# Designing a nanobody against a Micromonospora anti-sigma factor antagonist

The target, an anti-sigma factor antagonist from Micromonospora, has this sequence: MQLPTPGEGSGRVVLAPVGDLDIATVPGLERTLDEALGRVGLLEIVVDLSAVTFLDSTAVAALLRGAAEAVGRGATLRLIDPQPVVSRVLRITAVGRLLGLPDDHGDRPPGVADPAPWRR

The starting binder is this nanobody (VHH): QVQLVESGGGLVQPGGSLRLSCAASGRTFSKSGMNWVRQPPGKGLEWVSGISADGILLTYADSVEGRFTIIRDNDKKMVYLQMTSLKTEDTAVYYCARTNPETGKLDYEGQGTQVTVSS

A model of the two together, with the target as the first chain:
Amino acid sequence: MQLPTPGEGSGRVVLAPVGDLDIATVPGLERTLDEALGRVGLLEIVVDLSAVTFLDSTAVAALLRGAAEAVGRGATLRLIDPQPVVSRVLRITAVGRLLGLPDDHGDRPPGVADPAPWRR
Amino acid sequence: QVQLVESGGGLVQPGGSLRLSCAASGRTFSKSGMNWVRQPPGKGLEWVSGISADGILLTYADSVEGRFTIIRDNDKKMVYLQMTSLKTEDTAVYYCARTNPETGKLDYEGQGTQVTVSS
Repeated sequence: MQLPTPGEGSGRVVLAPVGDLDIATVPGLERTLDEALGRVGLLEIVVDLSAVTFLDSTAVAALLRGAAEAVGRGATLRLIDPQPVVSRVLRITAVGRLLGLPDDHGDRPPGVADPAPWRR
Repeated sequence: QVQLVESGGGLVQPGGSLRLSCAASGRTFSKSGMNWVRQPPGKGLEWVSGISADGILLTYADSVEGRFTIIRDNDKKMVYLQMTSLKTEDTAVYYCARTNPETGKLDYEGQGTQVTVSS
């Protein structure tokens, strides 16, 4: 009996990097993004930031490049579950809203959240 | 030679949770992508989820998205499938499989572990 092809029929891919995303680690992130972007039938890349402890401008640029590439292939890239320090960077740069994170509150203070029972 | 041993299956009610384990032995575990596949009663094999060698790239079949989480621990040579919100349709024998880096096909499945979701 033949085993199925890995990821066949799945339009969604999750990337779950761990630790700091900066100039030293971004090349690995870029390689993983390129792998995801090469999948046949790709519809969405979800980047799970829950284990990411730091995010610098090099990493932000890599995510934006990946998002632009995803659009060019008829797909999307979105971010989920950033830790507080990473969420602040994404809010300050306006990248969070562009890549699918909820706006902090538009025009009001933090503290109002739309929790997901399973993931953010 | 890579050996894969699945465990953690059992009988569970709909809506329940279960965590499957896959213990790898033998050659280099950390160099291979790992996957879960399943065989429902009377049906062919269905790919469920995959995780890259470094643990960063995760993929899920549409039918399990949001309910199952694949995890690997390269230090312990383990792969897990955390299953929640189980449905009767999830009843199957679950197998752990390595992604062949040359062909992209799955190989080295173990003996499997039975998951039965029933009232």

The site spans the target's N-terminal loop (M1 to S10), a strand (R12 to L15) leading into A16, and a helix bearing T32, E35 and A36. Binder residues 56 to 60 run alongside the strand, with backbone hydrogen bonds to target V14 and A16, while binder L57 reaches the helix. Binder V37, L45, W47, L106 and E109 meet the N-terminal loop, and binder E65 forms a salt bridge with target R12.

Every structure and every effect on binding here is computed by a predictive model, not measured. Each variant makes a substitution in the working design, the best binder so far. Numbering is sequential along each chain and follows no antibody scheme.

## 1. N to W at position 35

Binder N35 only grazes target P6. What is the likely effect of a tryptophan here?

Likely a large loss in binding, so N35 stays. The model cannot place this variant on the target with confidence. The bulky ring may not fit beside the target's N-terminal loop.

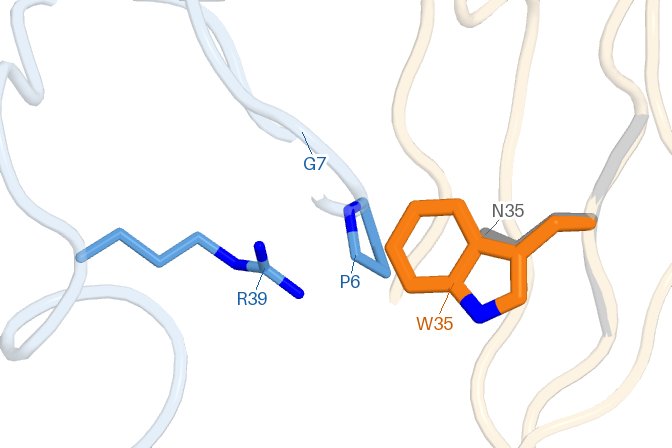
N to W at position 35, laid onto the earlier design's pose, with the old side chain gray, the new one orange and target P6, G7 and R39 blue. Dashes in these pictures mark polar contacts in a single prediction; the discussion ignores those that don't recur across predictions.

## 2. G to W at position 104

Binder G104 also makes only glancing contact with target P6. In which direction does tryptophan push binding?

Sharply downward, in the prediction, and the substitution is dropped. No reliable bound structure emerges. Glycine allows backbone shapes that other residues resist, and this binder loop may need one.

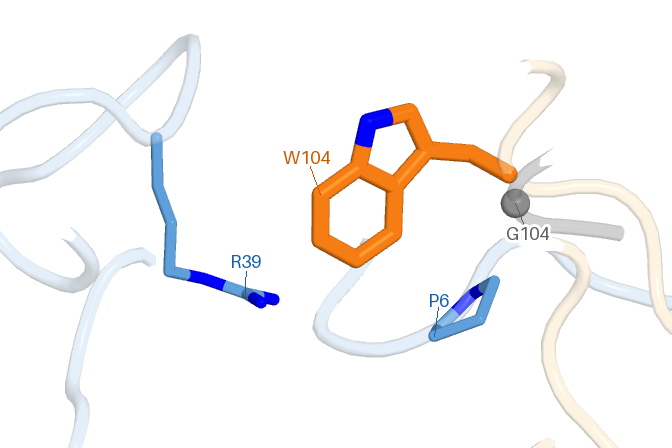
G to W at position 104, with target P6 and R39.

## 3. L to V at position 58

Binder L58 pairs its backbone with target V14 and rests against both V14 and A16. Would valine make the binder better?

Probably not; it looks far worse, and its placement is uncertain. Valine generally suits strands, but it is shorter and branches earlier, so it may fit this surface poorly. Leucine stays.

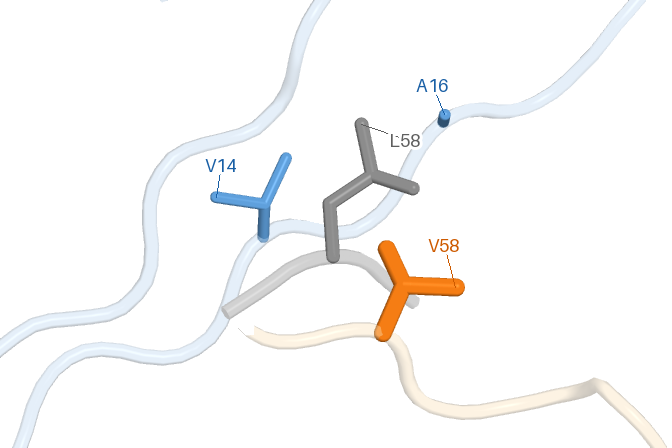
L to V at position 58, with target V14 and A16.

## 4. T to A at position 59

Binder T59 lies against V13 in the target strand. How would you characterise the impact of alanine on the bound state?

The bound state is predicted to be destabilised, so threonine remains. There is no dependable structure to inspect, but a lone methyl group probably covers less of target V13, and alanine favors strands less than threonine does.

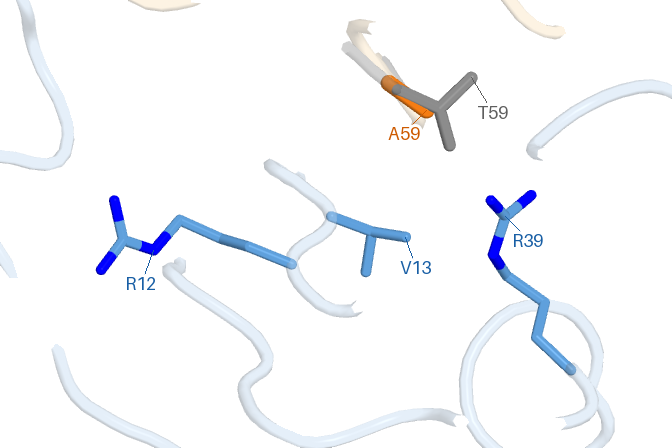
T to A at position 59, with target R12, V13 and R39.

## 5. I to L at position 56

Binder I56 touches target L15, P17 and T32 and shares a backbone hydrogen bond with target A16. Is leucine expected to enhance or reduce affinity?

It is expected to do neither, and the working design is unchanged. L56 keeps the backbone bond and the contacts with target P17 and T32 but leaves L15, while binder Y108 picks up target L3. The exact hydrophobic shape at position 56 seems to matter little.

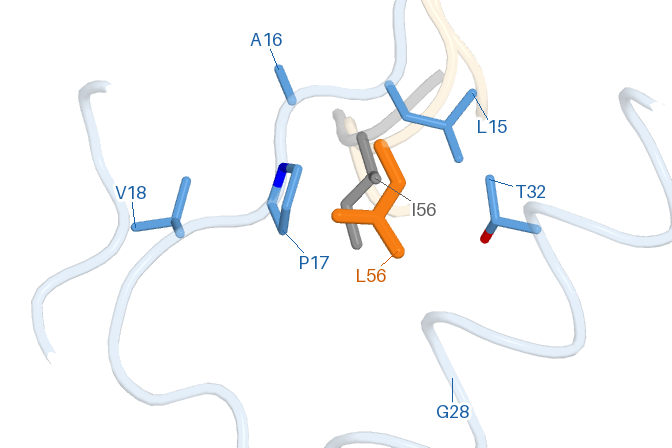
I to L at position 56, with target L15, A16, P17, V18, G28 and T32.

## 6. L to K at position 106

Binder L106 nestles against target L3 and P6. Does lysine undermine what the working design already does well?

Yes, severely, according to the model, which no longer settles on a trustworthy complex. A charged amine is plausibly costly beside these nonpolar target residues. Leucine is retained.

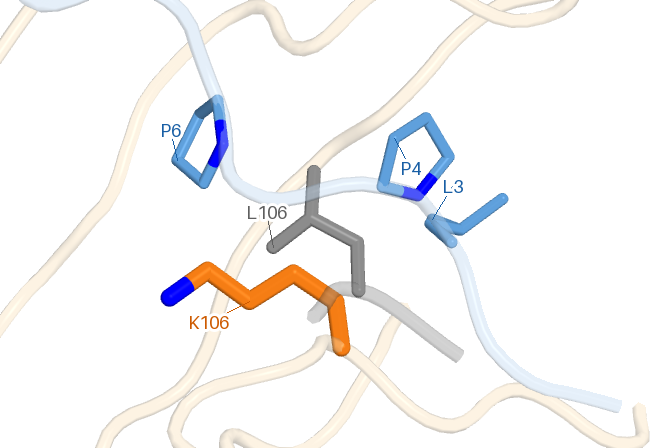
L to K at position 106, with target L3, P4 and P6.

## 7. G to Y at position 104

Binder G104 sits just within reach of target P6. What is tyrosine likely to do here?

It likely weakens binding, though less drastically than tryptophan, and glycine stays. The binding arrangement is again uncertain. Both aromatic residues may crowd the binder loop or restrict its backbone.

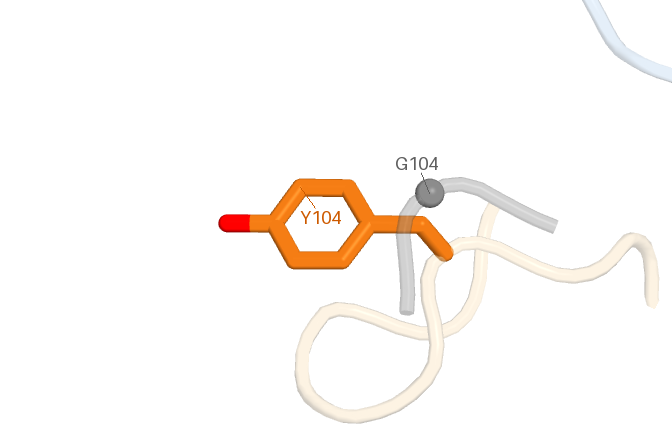
G to Y at position 104, with no target residue close enough to be drawn.

## 8. L to W at position 58

Binder L58 contacts target V14 and A16, with its backbone bonded to V14. Which way does tryptophan move binding?

Predicted binding falls steeply, with no convincing complex, so L58 is kept. Since the smaller valine also fares badly, this position appears to need a particular size and shape as well as hydrophobicity.

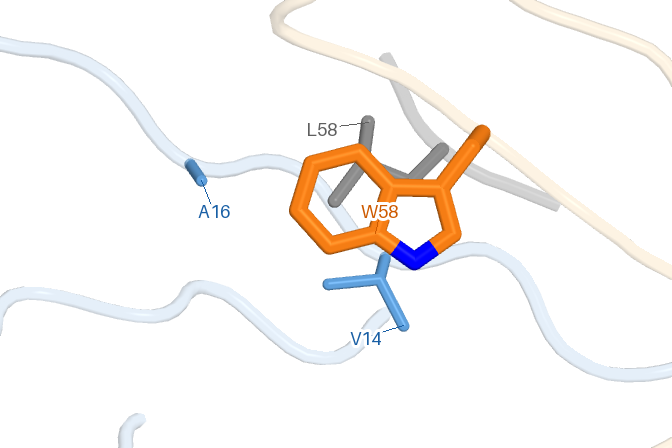
L to W at position 58, with target V14 and A16.

## 9. G to K at position 55

Binder G55 brushes target A16, just ahead of the segment that pairs with the strand. Would lysine improve the binder?

Probably not; it looks much worse and is set aside. The model offers no firm placement, so contacts cannot explain the loss. Glycine may permit a turn that lines up the following residues.

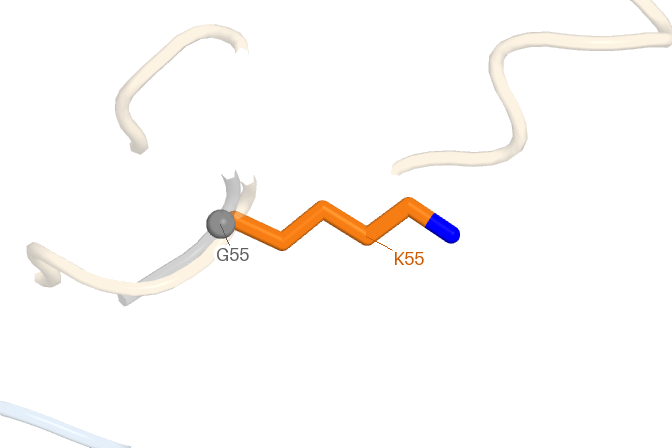
G to K at position 55, with no target residue near enough to be shown.

## 10. S to N at position 52

Binder S52 has no consistent contact with the target. How does asparagine affect the bound state?

The modelled bound state is stabilised, and N52 enters the working design. It lightly touches T32 and E35 on the target helix, while binder I56 gains contact with target A16 and binder L57 loses target T32. The longer polar side chain may help by reaching the helix, although such faint contacts are only a partial explanation.

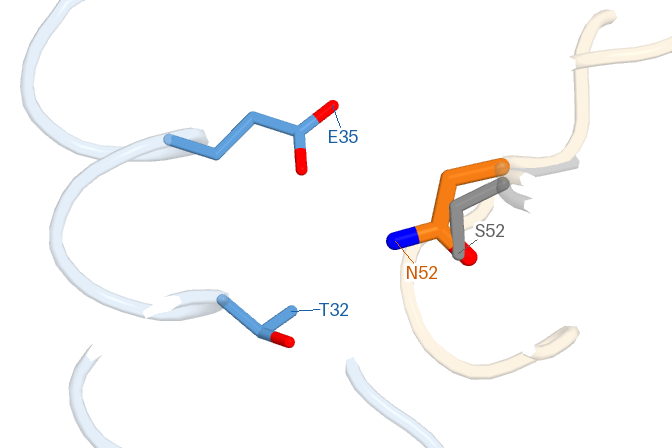
S to N at position 52, with target T32 and E35.

## 11. I to D at position 56

Binder I56 now lies against target L15, A16, P17 and T32, still backbone-bonded to A16. Should we expect aspartate to raise or lower affinity?

It is expected to raise it, and D56 is carried forward. Aspartate gives up the packing against target L15, A16 and P17, but keeps the backbone bond and both touches and hydrogen-bonds to target T32. Binder L57 regains target T32, and binder W47 meets target S10. Given that leucine makes no real difference, a well-placed polar bond seems worth more here than hydrophobic coverage.

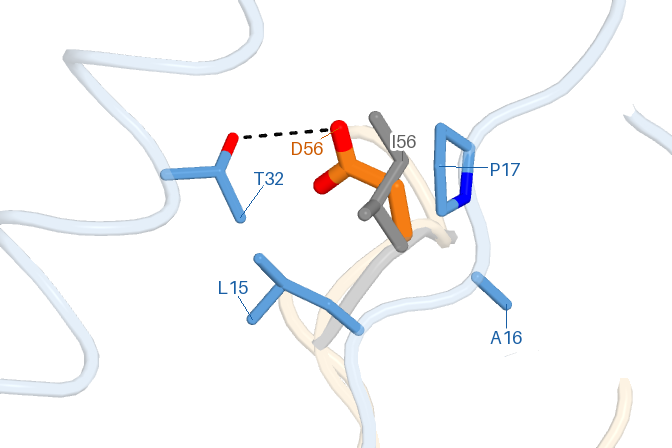
I to D at position 56, with target L15, A16, P17 and T32.

## 12. T to Q at position 59

Binder T59 leans on target V13. Does glutamine undercut the working design's strengths?

No, it is predicted to build on them, and Q59 is adopted. It still contacts target V13, now touches S10, and hydrogen-bonds to the target's S10 backbone and to R39. Binder W47 lets go of target S10. Together with the loss for alanine, this suggests that the position rewards reach and a polar tip.

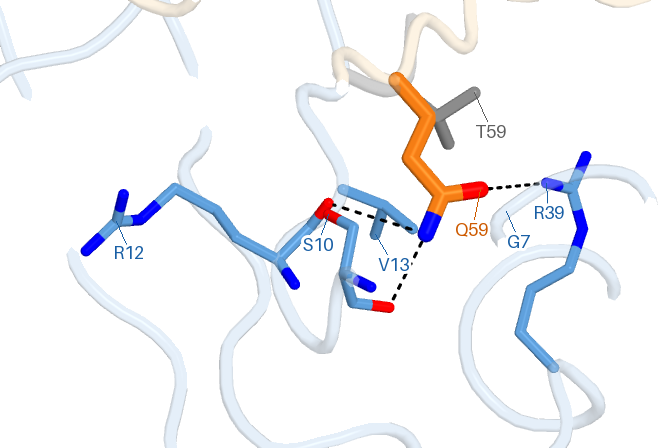
T to Q at position 59, with target G7, S10, R12, V13 and R39.

## 13. L to A at position 106

In the current working design, binder L106 sits against target P4 and P6. What is the likely effect of trimming it to alanine?

Likely no real change, so leucine stays. A106 still touches target P6 and forms a backbone hydrogen bond with target P4. Binder N35 settles against target P6, and binder K105 contacts target L3 and hydrogen-bonds to target T5. These additions may offset the lost bulk, and they hint that lysine's problem at 106 is its charge or length.

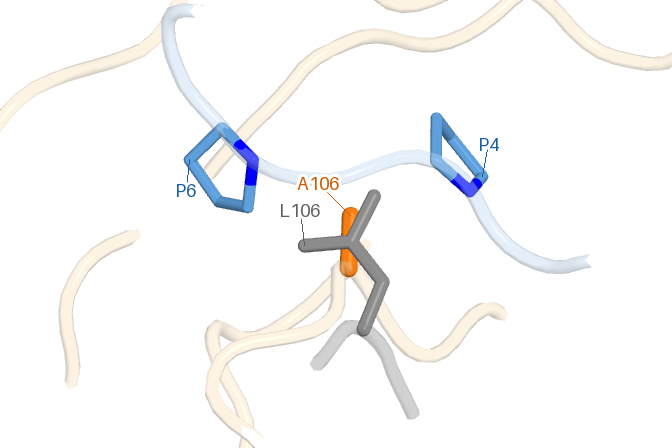
L to A at position 106, with target P4 and P6.

## 14. N to S at position 52

With D56 and Q59 in place, binder N52 rests against target E35 and hydrogen-bonds to it. In which direction does restoring serine push binding?

Far downward, by the model's estimate, so N52 is kept. Serine makes no lasting target contact, although binder W47 regains target S10. Serine is probably too short to reach target E35, which supports a direct role for the asparagine amide.

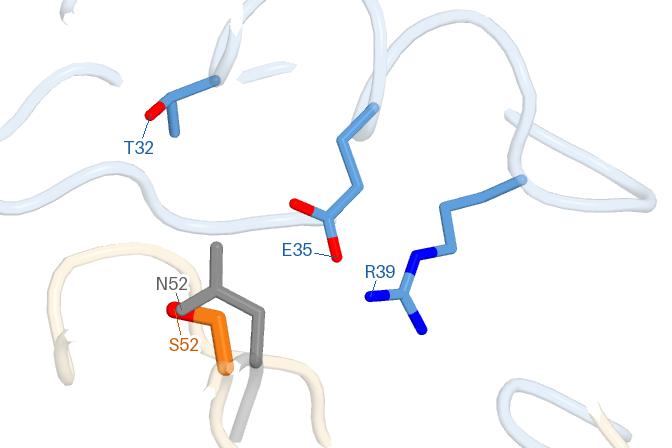
N to S at position 52, with target T32, E35 and R39.

## 15. L to F at position 58

Binder L58 now engages the target only through backbone hydrogen bonding with V14. Would phenylalanine make a better binder?

Probably not; it looks far worse, and leucine remains. F58 keeps the backbone pairing and adds packing against target V14 and A16, but binder D56 loses its hydrogen bond to target T32. The ring may nudge the neighboring segment out of place. As with valine and tryptophan, fit appears to be the issue.

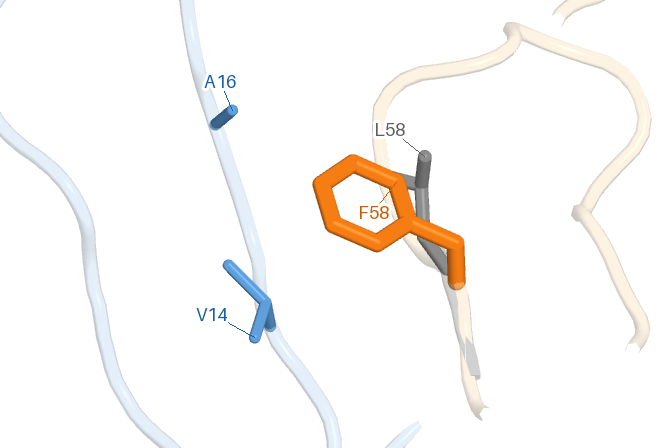
L to F at position 58, with target V14 and A16.

## 16. N to F at position 35

Binder N35 still only skims target P6. What does phenylalanine do to the bound state?

The bound state is predicted to be strongly destabilised, and N35 stays. The variant has no reliable placement. Aromatic rings often stack well on proline, but the results for both phenylalanine and tryptophan suggest too little room here.

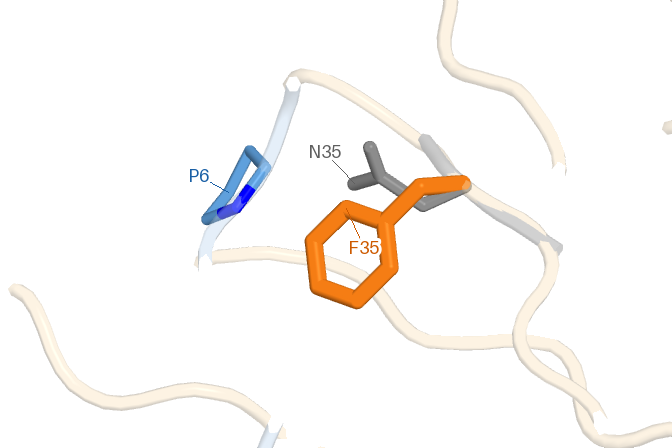
N to F at position 35, laid onto the earlier design's pose, with target P6.

## What this target wants from a binder

The best design overall carries S to N at position 52, I to D at position 56 and T to Q at position 59. It is predicted to bind far better than the start, and its interface is modelled with confidence.

Its sequence is: QVQLVESGGGLVQPGGSLRLSCAASGRTFSKSGMNWVRQPPGKGLEWVSGINADGDLLQYADSVEGRFTIIRDNDKKMVYLQMTSLKTEDTAVYYCARTNPETGKLDYEGQGTQVTVSS

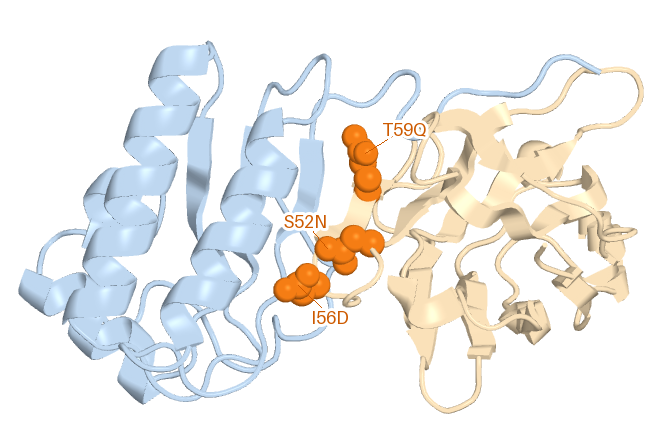
The whole final complex, with the target pale blue, the binder pale orange and the side chains that differ from the start as orange spheres.

The predictions favor a binder that pairs its backbone with target A16 and V14 through positions 56 and 58, then adds polar side chains that reach specific partners. These are an asparagine at 52 for target E35, an aspartate at 56 for target T32, and a longer glutamine at 59 for target S10 and R39.

Around them, binder L57 supplies a hydrophobic contact spanning the target's strand and helix, binder Y60 hydrogen-bonds to target S10, and binder E65 pairs with target R12. Binder V37, L45, W47 and Y108 offer nonpolar and aromatic surfaces to the target's N-terminal loop. None of these positions is varied, so their roles rest on the modelled structure alone.

The predictions also favor keeping leucine at binder position 58 and glycine at 55 and 104, and they accept either leucine or alanine at 106. They argue against aromatic rings at 35, 58 and 104, lysine at 55 and 106, and shortening 58 to valine or 59 to alanine.